# Mutations in a nanobody directed at a DUF5071 protein

The target was a DUF5071 domain-containing protein from Pseudomonadota.

Target sequence: MRSDLAALLPKDKMDTERAKAIIALNHAEVEPLLPALLEWMQDINWPVAQVLQPFLARVGRPLAPHVRNVLETDDDVWKGWVLRHIVAESPELQAMLGGDIERLANHPTPGERAEELDILAKELLA

Starting nanobody, numbered sequentially along the chain: QVQLQESGGGLVQAGGSLRLSCAASGSISDIHAMGWYRQAPGKQREFVAISVGKYLIYAGSVKGRFTISRDNAKNTVYLQMNSLEPEDTAVYYCNVEQDDDDYWGQGTQVTVSA

Backbone model:
Amino acid sequence: MRSDLAALLPKDKMDTERAKAIIALNHAEVEPLLPALLEWMQDINWPVAQVLQPFLARVGRPLAPHVRNVLETDDDVWKGWVLRHIVAESPELQAMLGGDIERLANHPTPGERAEELDILAKELLA
Amino acid sequence: QVQLQESGGGLVQAGGSLRLSCAASGSISDIHAMGWYRQAPGKQREFVAISVGKYLIYAGSVKGRFTISRDNAKNTVYLQMNSLEPEDTAVYYCNVEQDDDDYWGQGTQVTVSA
């Protein structure tokens, strides 16, 4: 991501008006920012996360590789927020991430099981 | 160290206009972004506008009424505020982003009377 694009990101979890302005950009302008925007989903209770969540849930296909990257981290809480509040609300992401959801349902890591991501994944597959 | 000098605030009637200026000085290298936040009594500081490269980004509540501009030769950012409303009353803060640091002015009061 270019450094001038990085300066568009919210300054902190309370910078909700900046977050609103970012998601009002056209899709081509916002796509390079998507991985950074997902980082604000690390705690759904952050005011910025509340602003970004409905937008991210509607992004669809362009978000899929970035969600996959989240699922490949060791941050099982972050995975849970992304699955519950973005993937669960996006039929397109559910279709594209079918294999990743199936892995969570059937072969969760111990940390993923502790966060009940296997249960959530089974619900998404139902 | 970057120092910011804001000016242009004041008292204005609803429907009126003000122009804010903020000049950056000191250890200037490559300023990435210049912009404005504001804080009304009892509220958190909120984004107003920012100039980043070719992008001019505005909060929804000010879009169409406020215009941000920069004079890069003077390291100065401006905020032209038109059609002011009482809800625009706040202390307006200049913000400059250089390298990995944020710099903030001390603020200038804008008061819009009904």
């Amino acid at each position: 991501m270019r450094s001038d694009l990085a300066a568009l990101l919210p300054k902190d979890k309370m910078d909700t008006e900046r977050a609103k302005a970012i998601i009002a950009l056209n899709h081509a302008e916002v796509e390079p920012l998507l991985p950074a925007l997902l980082e604000w989903m690390q705690d759904i209770n952050w005011p910025v996360a509340q602003v970004l969540q409905p937008f991210l849930a509607r992004v669809g296909r362009p978000l899929a590789p970035h969600v996959r990257n989240v699922l490949e981290t060791d941050d099982d809480v972050w995975k849970g927020w992304v699955l519950r509040h973005i993937v669960a609300e996006s039929p397109e992401l559910q279709a594209m991430l079918g294999g990743d959801i199936e892995r969570l349902a059937n072969h969760p890591t111990p940390g993923e099981r502790a966060e009940e991501l296997d249960i959530l994944a089974k619900e998404l597959l139902a | 160290q970057v120092q910011l000098q804001e000016s242009g605030g004041g008292l204005v009637q609803a429907g009126g206009s003000l122009r804010l200026s903020c000049a950056a000085s000191g250890s200037i290298s490559d300023i990435h972004a210049m912009g404005w936040y504001r804080q009304a009594p009892g509220k958190q500081r909120e984004f107003v506008a920012i100039s980043v490269g070719k992008y001019l980004i505005y909060a929804g509540s000010v879009k169409g009424r406020f215009t941000i501009s920069r004079d890069n030769a003077k390291n100065t950012v401006y905020l032209q505020m038109n059609s002011l409303e009482p809800e625009d009353t706040a202390v307006y803060y200049c913000n400059v982003e250089q390298d990995d640091d944020d710099y903030w002015g001390q603020g200038t009061q804008v008061t819009v009377s009904a």

All structures and binding effects reported here are predictions, not measurements.

## 1. Ile57Val

Ile57, in the nanobody's CDR2 loop, rested against target Leu8, Ala21 and Leu25. With valine there, computed binding went up, and this mutant became the baseline. The shorter side chain reached only Leu8, but binder His32 gained a hydrogen bond to target Asp4, which may have contributed.

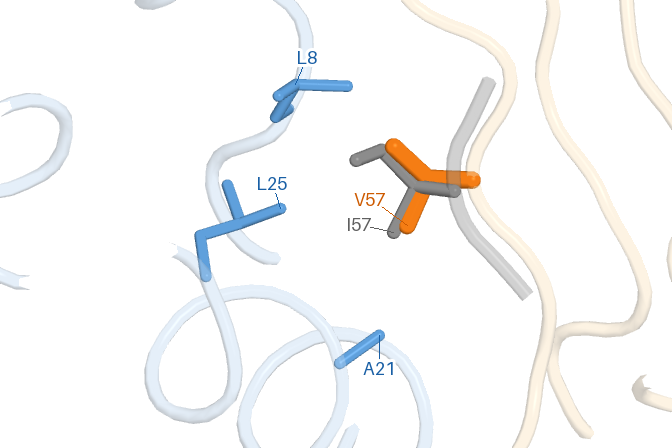
Ile57Val beside target Leu8, Ala21 and Leu25, with the old side chain gray, the new one orange and target residues blue. Dashes in these pictures mark polar contacts in a single prediction; some don't hold up in repeat predictions, and the text doesn't count them.

## 2. Asp102Asn

Asp102, in CDR3, formed a salt bridge with target Lys11. The mutation sent computed binding sharply down and was discarded. No reliable binding arrangement emerged. Asparagine is similar in size but neutral, so the lost charge was the likely cause.

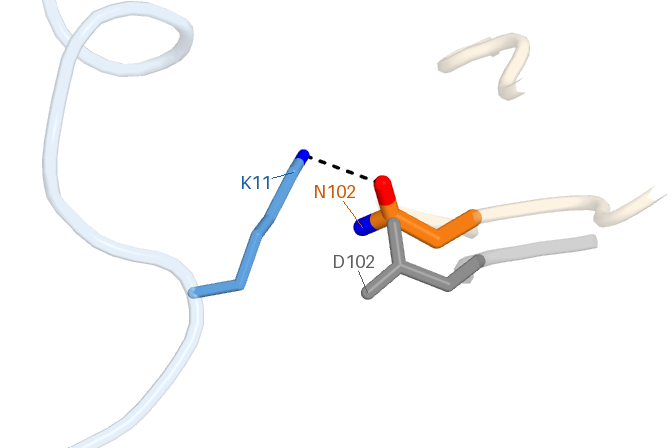
Asp102Asn with target Lys11.

## 3. Asp100Phe

Asp100, also in CDR3, had no lasting contact with the target. Computed binding went up with phenylalanine, which joined Val57 in the baseline. The ring lay against target Met1 and Arg2, while binder Asp30 and His32 also reached Met1. Covering the target's N-terminus probably helped.

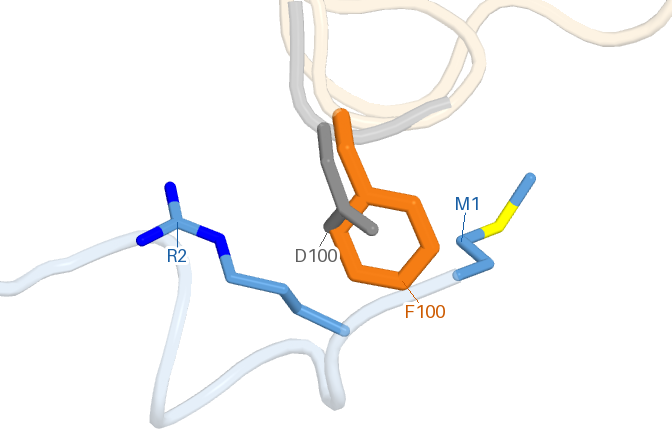
Asp100Phe with target Met1 and Arg2.

## 4. Val57Ile

Val57 touched target Leu8. Restoring isoleucine, now alongside Phe100, drove computed binding far down, so valine stayed. The complex could not be modelled with confidence. Since isoleucine had fitted the starting design, its effect apparently depended on other positions.

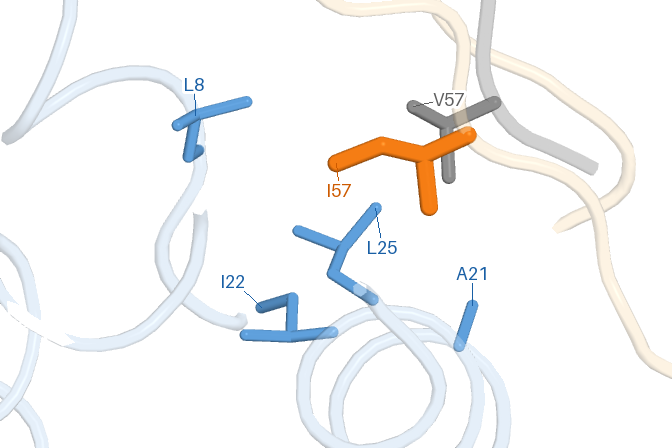
Val57Ile near target Leu8, Ala21, Ile22 and Leu25.

## 5. Ile28Thr

Ile28, in CDR1, made no consistent target contact. Computed binding went down, and the mutation was dropped. Threonine did not engage the target either. Binder Phe100 lost target Met1 while binder Glu97 gained a salt bridge to target Arg18, suggesting an indirect effect.

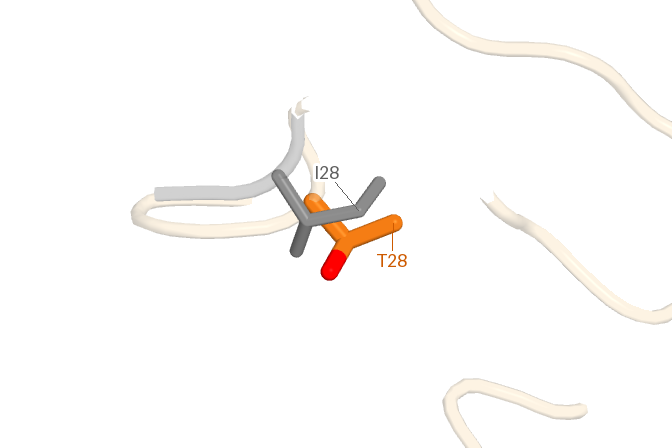
Ile28Thr, with no target residue close enough to draw.

## 6. Ala33Gly

Ala33, in CDR1, had no stable contact with the target. Glycine brought computed binding down steeply and was not kept. It grazed target Ala7. Binder Asp30 and His32 lost their hold on the target's N-terminus, although new contacts formed with target Asp4, Ala7 and Ala21. Glycine's flexibility may have unsettled the loop.

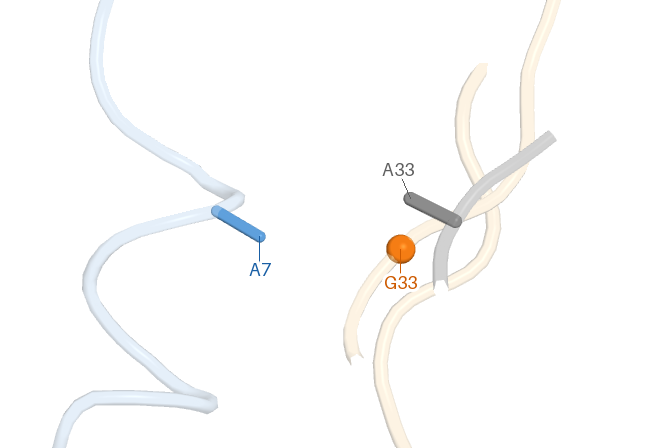
Ala33Gly with target Ala7.

## 7. Ile50Asp, Val57Ile and Phe100Glu

Ile50, in CDR2, only brushed target Ala7, Leu8 and Arg18. Val57 met target Leu8, and Phe100 covered target Met1 and Arg2. Computed binding went up for the triple mutant, which became the baseline.

Asp50 formed a salt bridge with Arg18, Ile57 spanned Leu8 and Leu25, and Glu100 made no steady contact. The new charge pair plausibly offset the lost N-terminal contacts, but no single mutation could be credited.

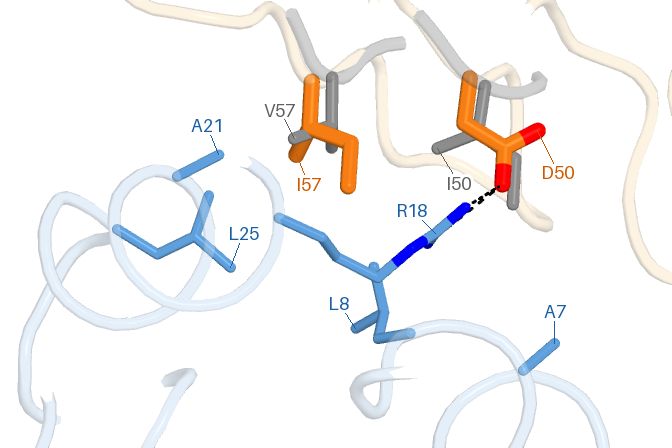
Val57Ile and Ile50Asp among target Ala7, Leu8, Arg18, Ala21 and Leu25.

## 8. Asp50Glu

Asp50 lay against target Arg18 and paired with its charge. With glutamate, computed binding went down markedly, and aspartate was retained. The salt bridge survived, but the nanobody shifted, and its framework residue Tyr37 lost target Lys11 and Asp15. The extra methylene probably made the acid too long for the original fit.

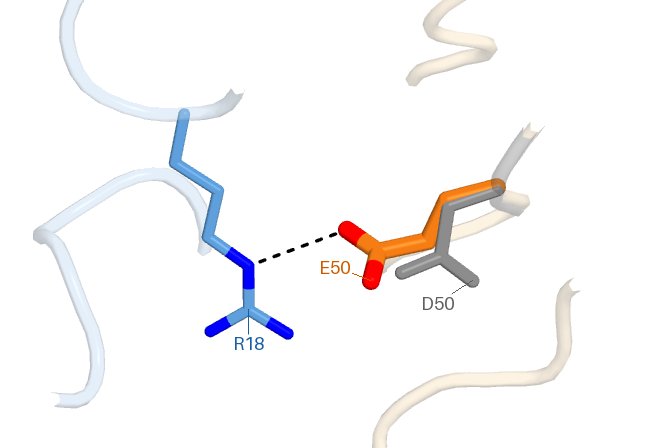
Asp50Glu with target Arg18, the old binder superimposed on the new pose.

## 9. Gly53His

Gly53, in CDR2, lightly touched target Asp4. A large drop in computed binding ruled this mutant out. Its placement on the target was uncertain. Histidine may have crowded the target helix or strained a turn that needed glycine.

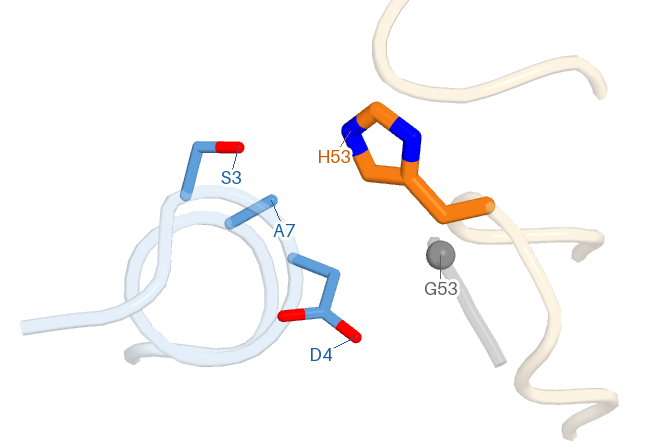
Gly53His near target Ser3, Asp4 and Ala7.

## 10. Tyr55Phe

Tyr55, in CDR2, sat against target Leu5, Leu8 and Glu29. Removing its hydroxyl sent computed binding up, and Phe55 entered the baseline. The ring kept all three partners and added target Leu25. A fully nonpolar ring probably suited this leucine-rich patch better.

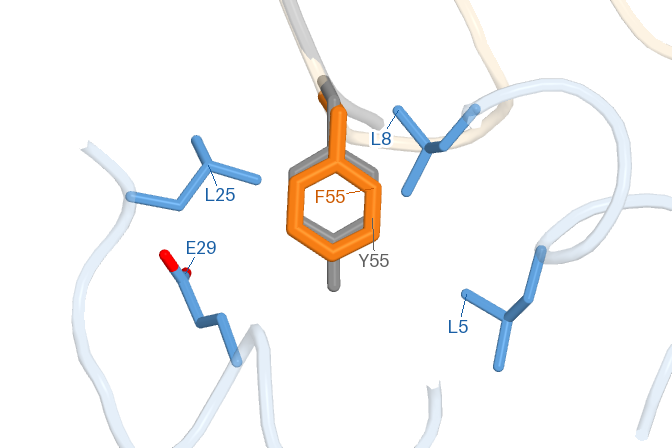
Tyr55Phe with target Leu5, Leu8, Leu25 and Glu29.

## 11. Ile28Thr, Ala33Gly and Phe55Tyr

Ile28 had no regular target partner, Ala33 grazed target Ala7, and Phe55 contacted target Leu5, Leu8, Leu25 and Glu29. Together the mutations took computed binding far down, and none was adopted.

Thr28 and Gly33 made no steady contacts, and Tyr55 kept only Leu8 and Glu29. Binder Asn95 and Trp104 lost target Lys11, though contacts appeared at target Asp4 and Glu17. Gly33 and Tyr55 had each been unfavorable before, so both may have contributed.

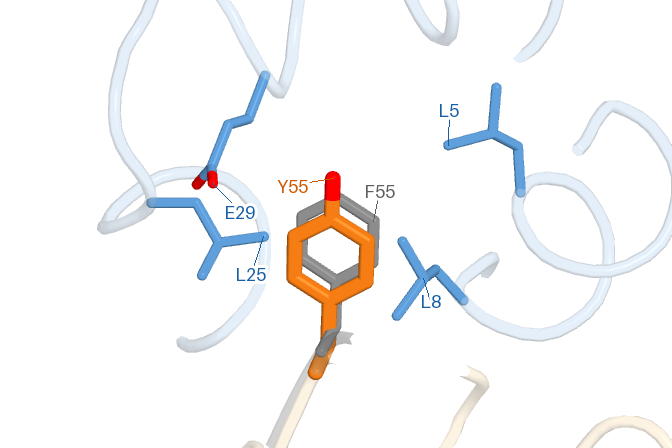
Phe55Tyr with target Leu5, Leu8, Leu25 and Glu29.

## 12. Ile28Thr

Ile28 still lay outside the interface. This time computed binding held about level, and the baseline stood. Threonine again found no partner. Its earlier cost may have depended on Phe100, which was now absent.

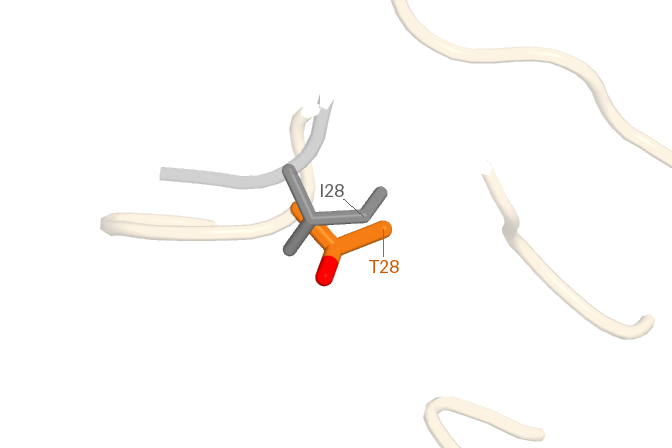
Ile28Thr, with no target residue near enough to show.

## 13. Asn95Ile

Asn95, in CDR3, was hydrogen-bonded to target Lys11. Computed binding was essentially unchanged, so asparagine remained. Isoleucine only skimmed the lysine, and binder Tyr37 and Trp104 no longer pressed against it. The surviving salt bridges to Lys11 presumably mattered more.

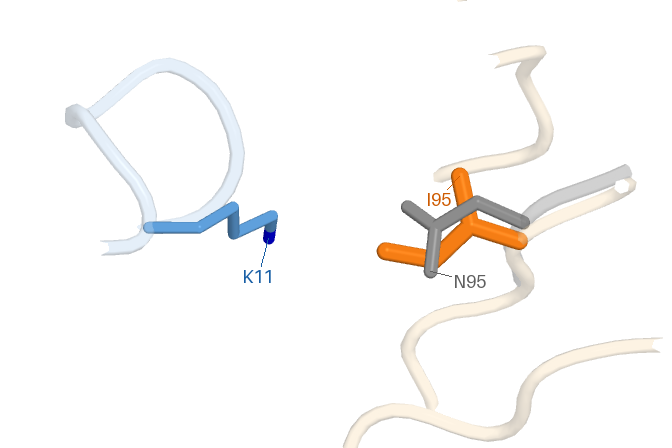
Asn95Ile with target Lys11.

## 14. Tyr58Leu

Tyr58, in CDR2, made marginal contact with target Ala21. Leucine left computed binding about where it was and was not carried forward. It touched Ala21 just as lightly, consistent with a peripheral position. Binder Asp102 lost its close packing with target Lys11 but kept the salt bridge.

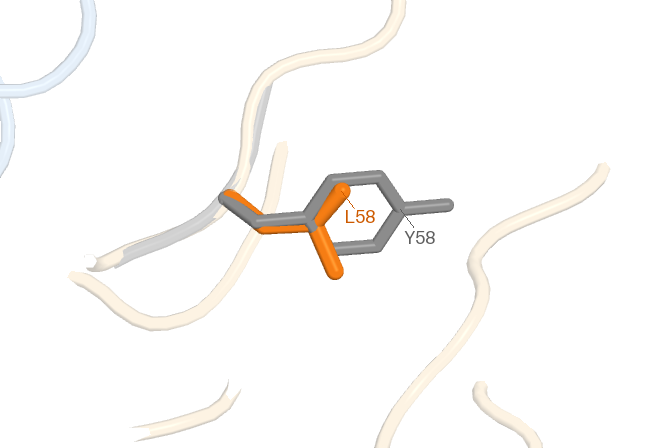
Tyr58Leu, with no target residue close enough to draw.

## 15. Ala33Asp, Phe55Thr and Glu97Ile

Ala33 brushed target Ala7, and Phe55 covered the target's leucine patch and Glu29. Glu97, in CDR3, touched Ala7 and formed a salt bridge with target Lys11. Computed binding went down heavily, and the mutant was set aside.

No dependable complex was predicted. A new charge beside Ala7, the missing aromatic ring and the loss of an acid at Lys11 could each have been responsible.

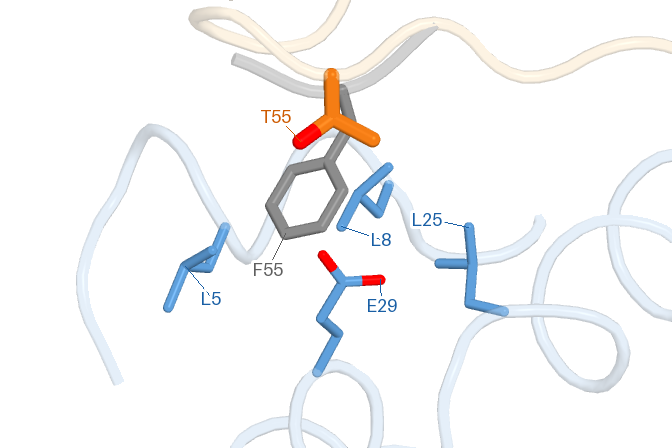
Phe55Thr with target Leu5, Leu8, Leu25 and Glu29, the mutant superimposed on the earlier design's pose.

## 16. Ile57Phe

Ile57 nestled against target Leu8 and Leu25. Phenylalanine pushed computed binding far down, leaving the baseline in place. The mutant had no trustworthy docked position. The ring was probably too bulky for a site that had accommodated valine and, in some backgrounds, isoleucine.

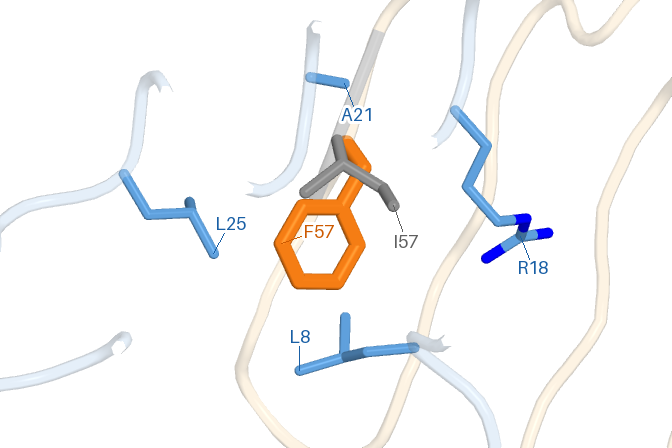
Ile57Phe near target Leu8, Arg18, Ala21 and Leu25, the mutant superimposed on the earlier design's pose.

## The final design and what the target favors

Mutant 10 was the best overall, differing from the start by Ile50Asp, Tyr55Phe and Asp100Glu. Its computed binding was far above the starting design's, and its interface was modelled with confidence.

Final sequence: QVQLQESGGGLVQAGGSLRLSCAASGSISDIHAMGWYRQAPGKQREFVADSVGKFLIYAGSVKGRFTISRDNAKNTVYLQMNSLEPEDTAVYYCNVEQDEDDYWGQGTQVTVSA

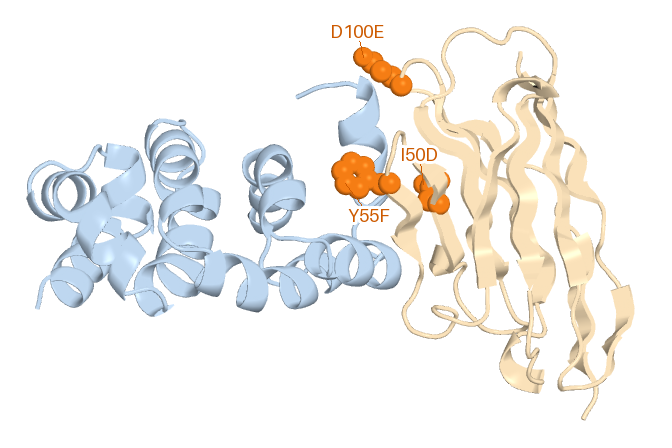
The final complex, with the target pale blue, the binder pale orange and side chains that differ from the start as orange spheres.

The predictions favored acidic partners for two positive target residues. Lys11 paired with binder Asp102 and Glu97, while its hydrogen bond to binder Asn95 was dispensable. Arg18 suited the short acid Asp50, with binder Tyr37 hydrogen-bonding to both Arg18 and target Asp15, and binder Phe47 resting on Arg18 and target Glu17.

The target's patch of Leu5, Leu8 and Leu25 favored nonpolar binder side chains: phenylalanine at 55, Val52 beside Leu8, and isoleucine or valine at 57, depending on the background. Binder position 58 tolerated leucine, and contact with the target's N-terminus was optional.

The predictions argued against neutralizing binder Asp102, lengthening Asp50, placing a bulky ring at 53 or 57, and replacing Ala33 with glycine.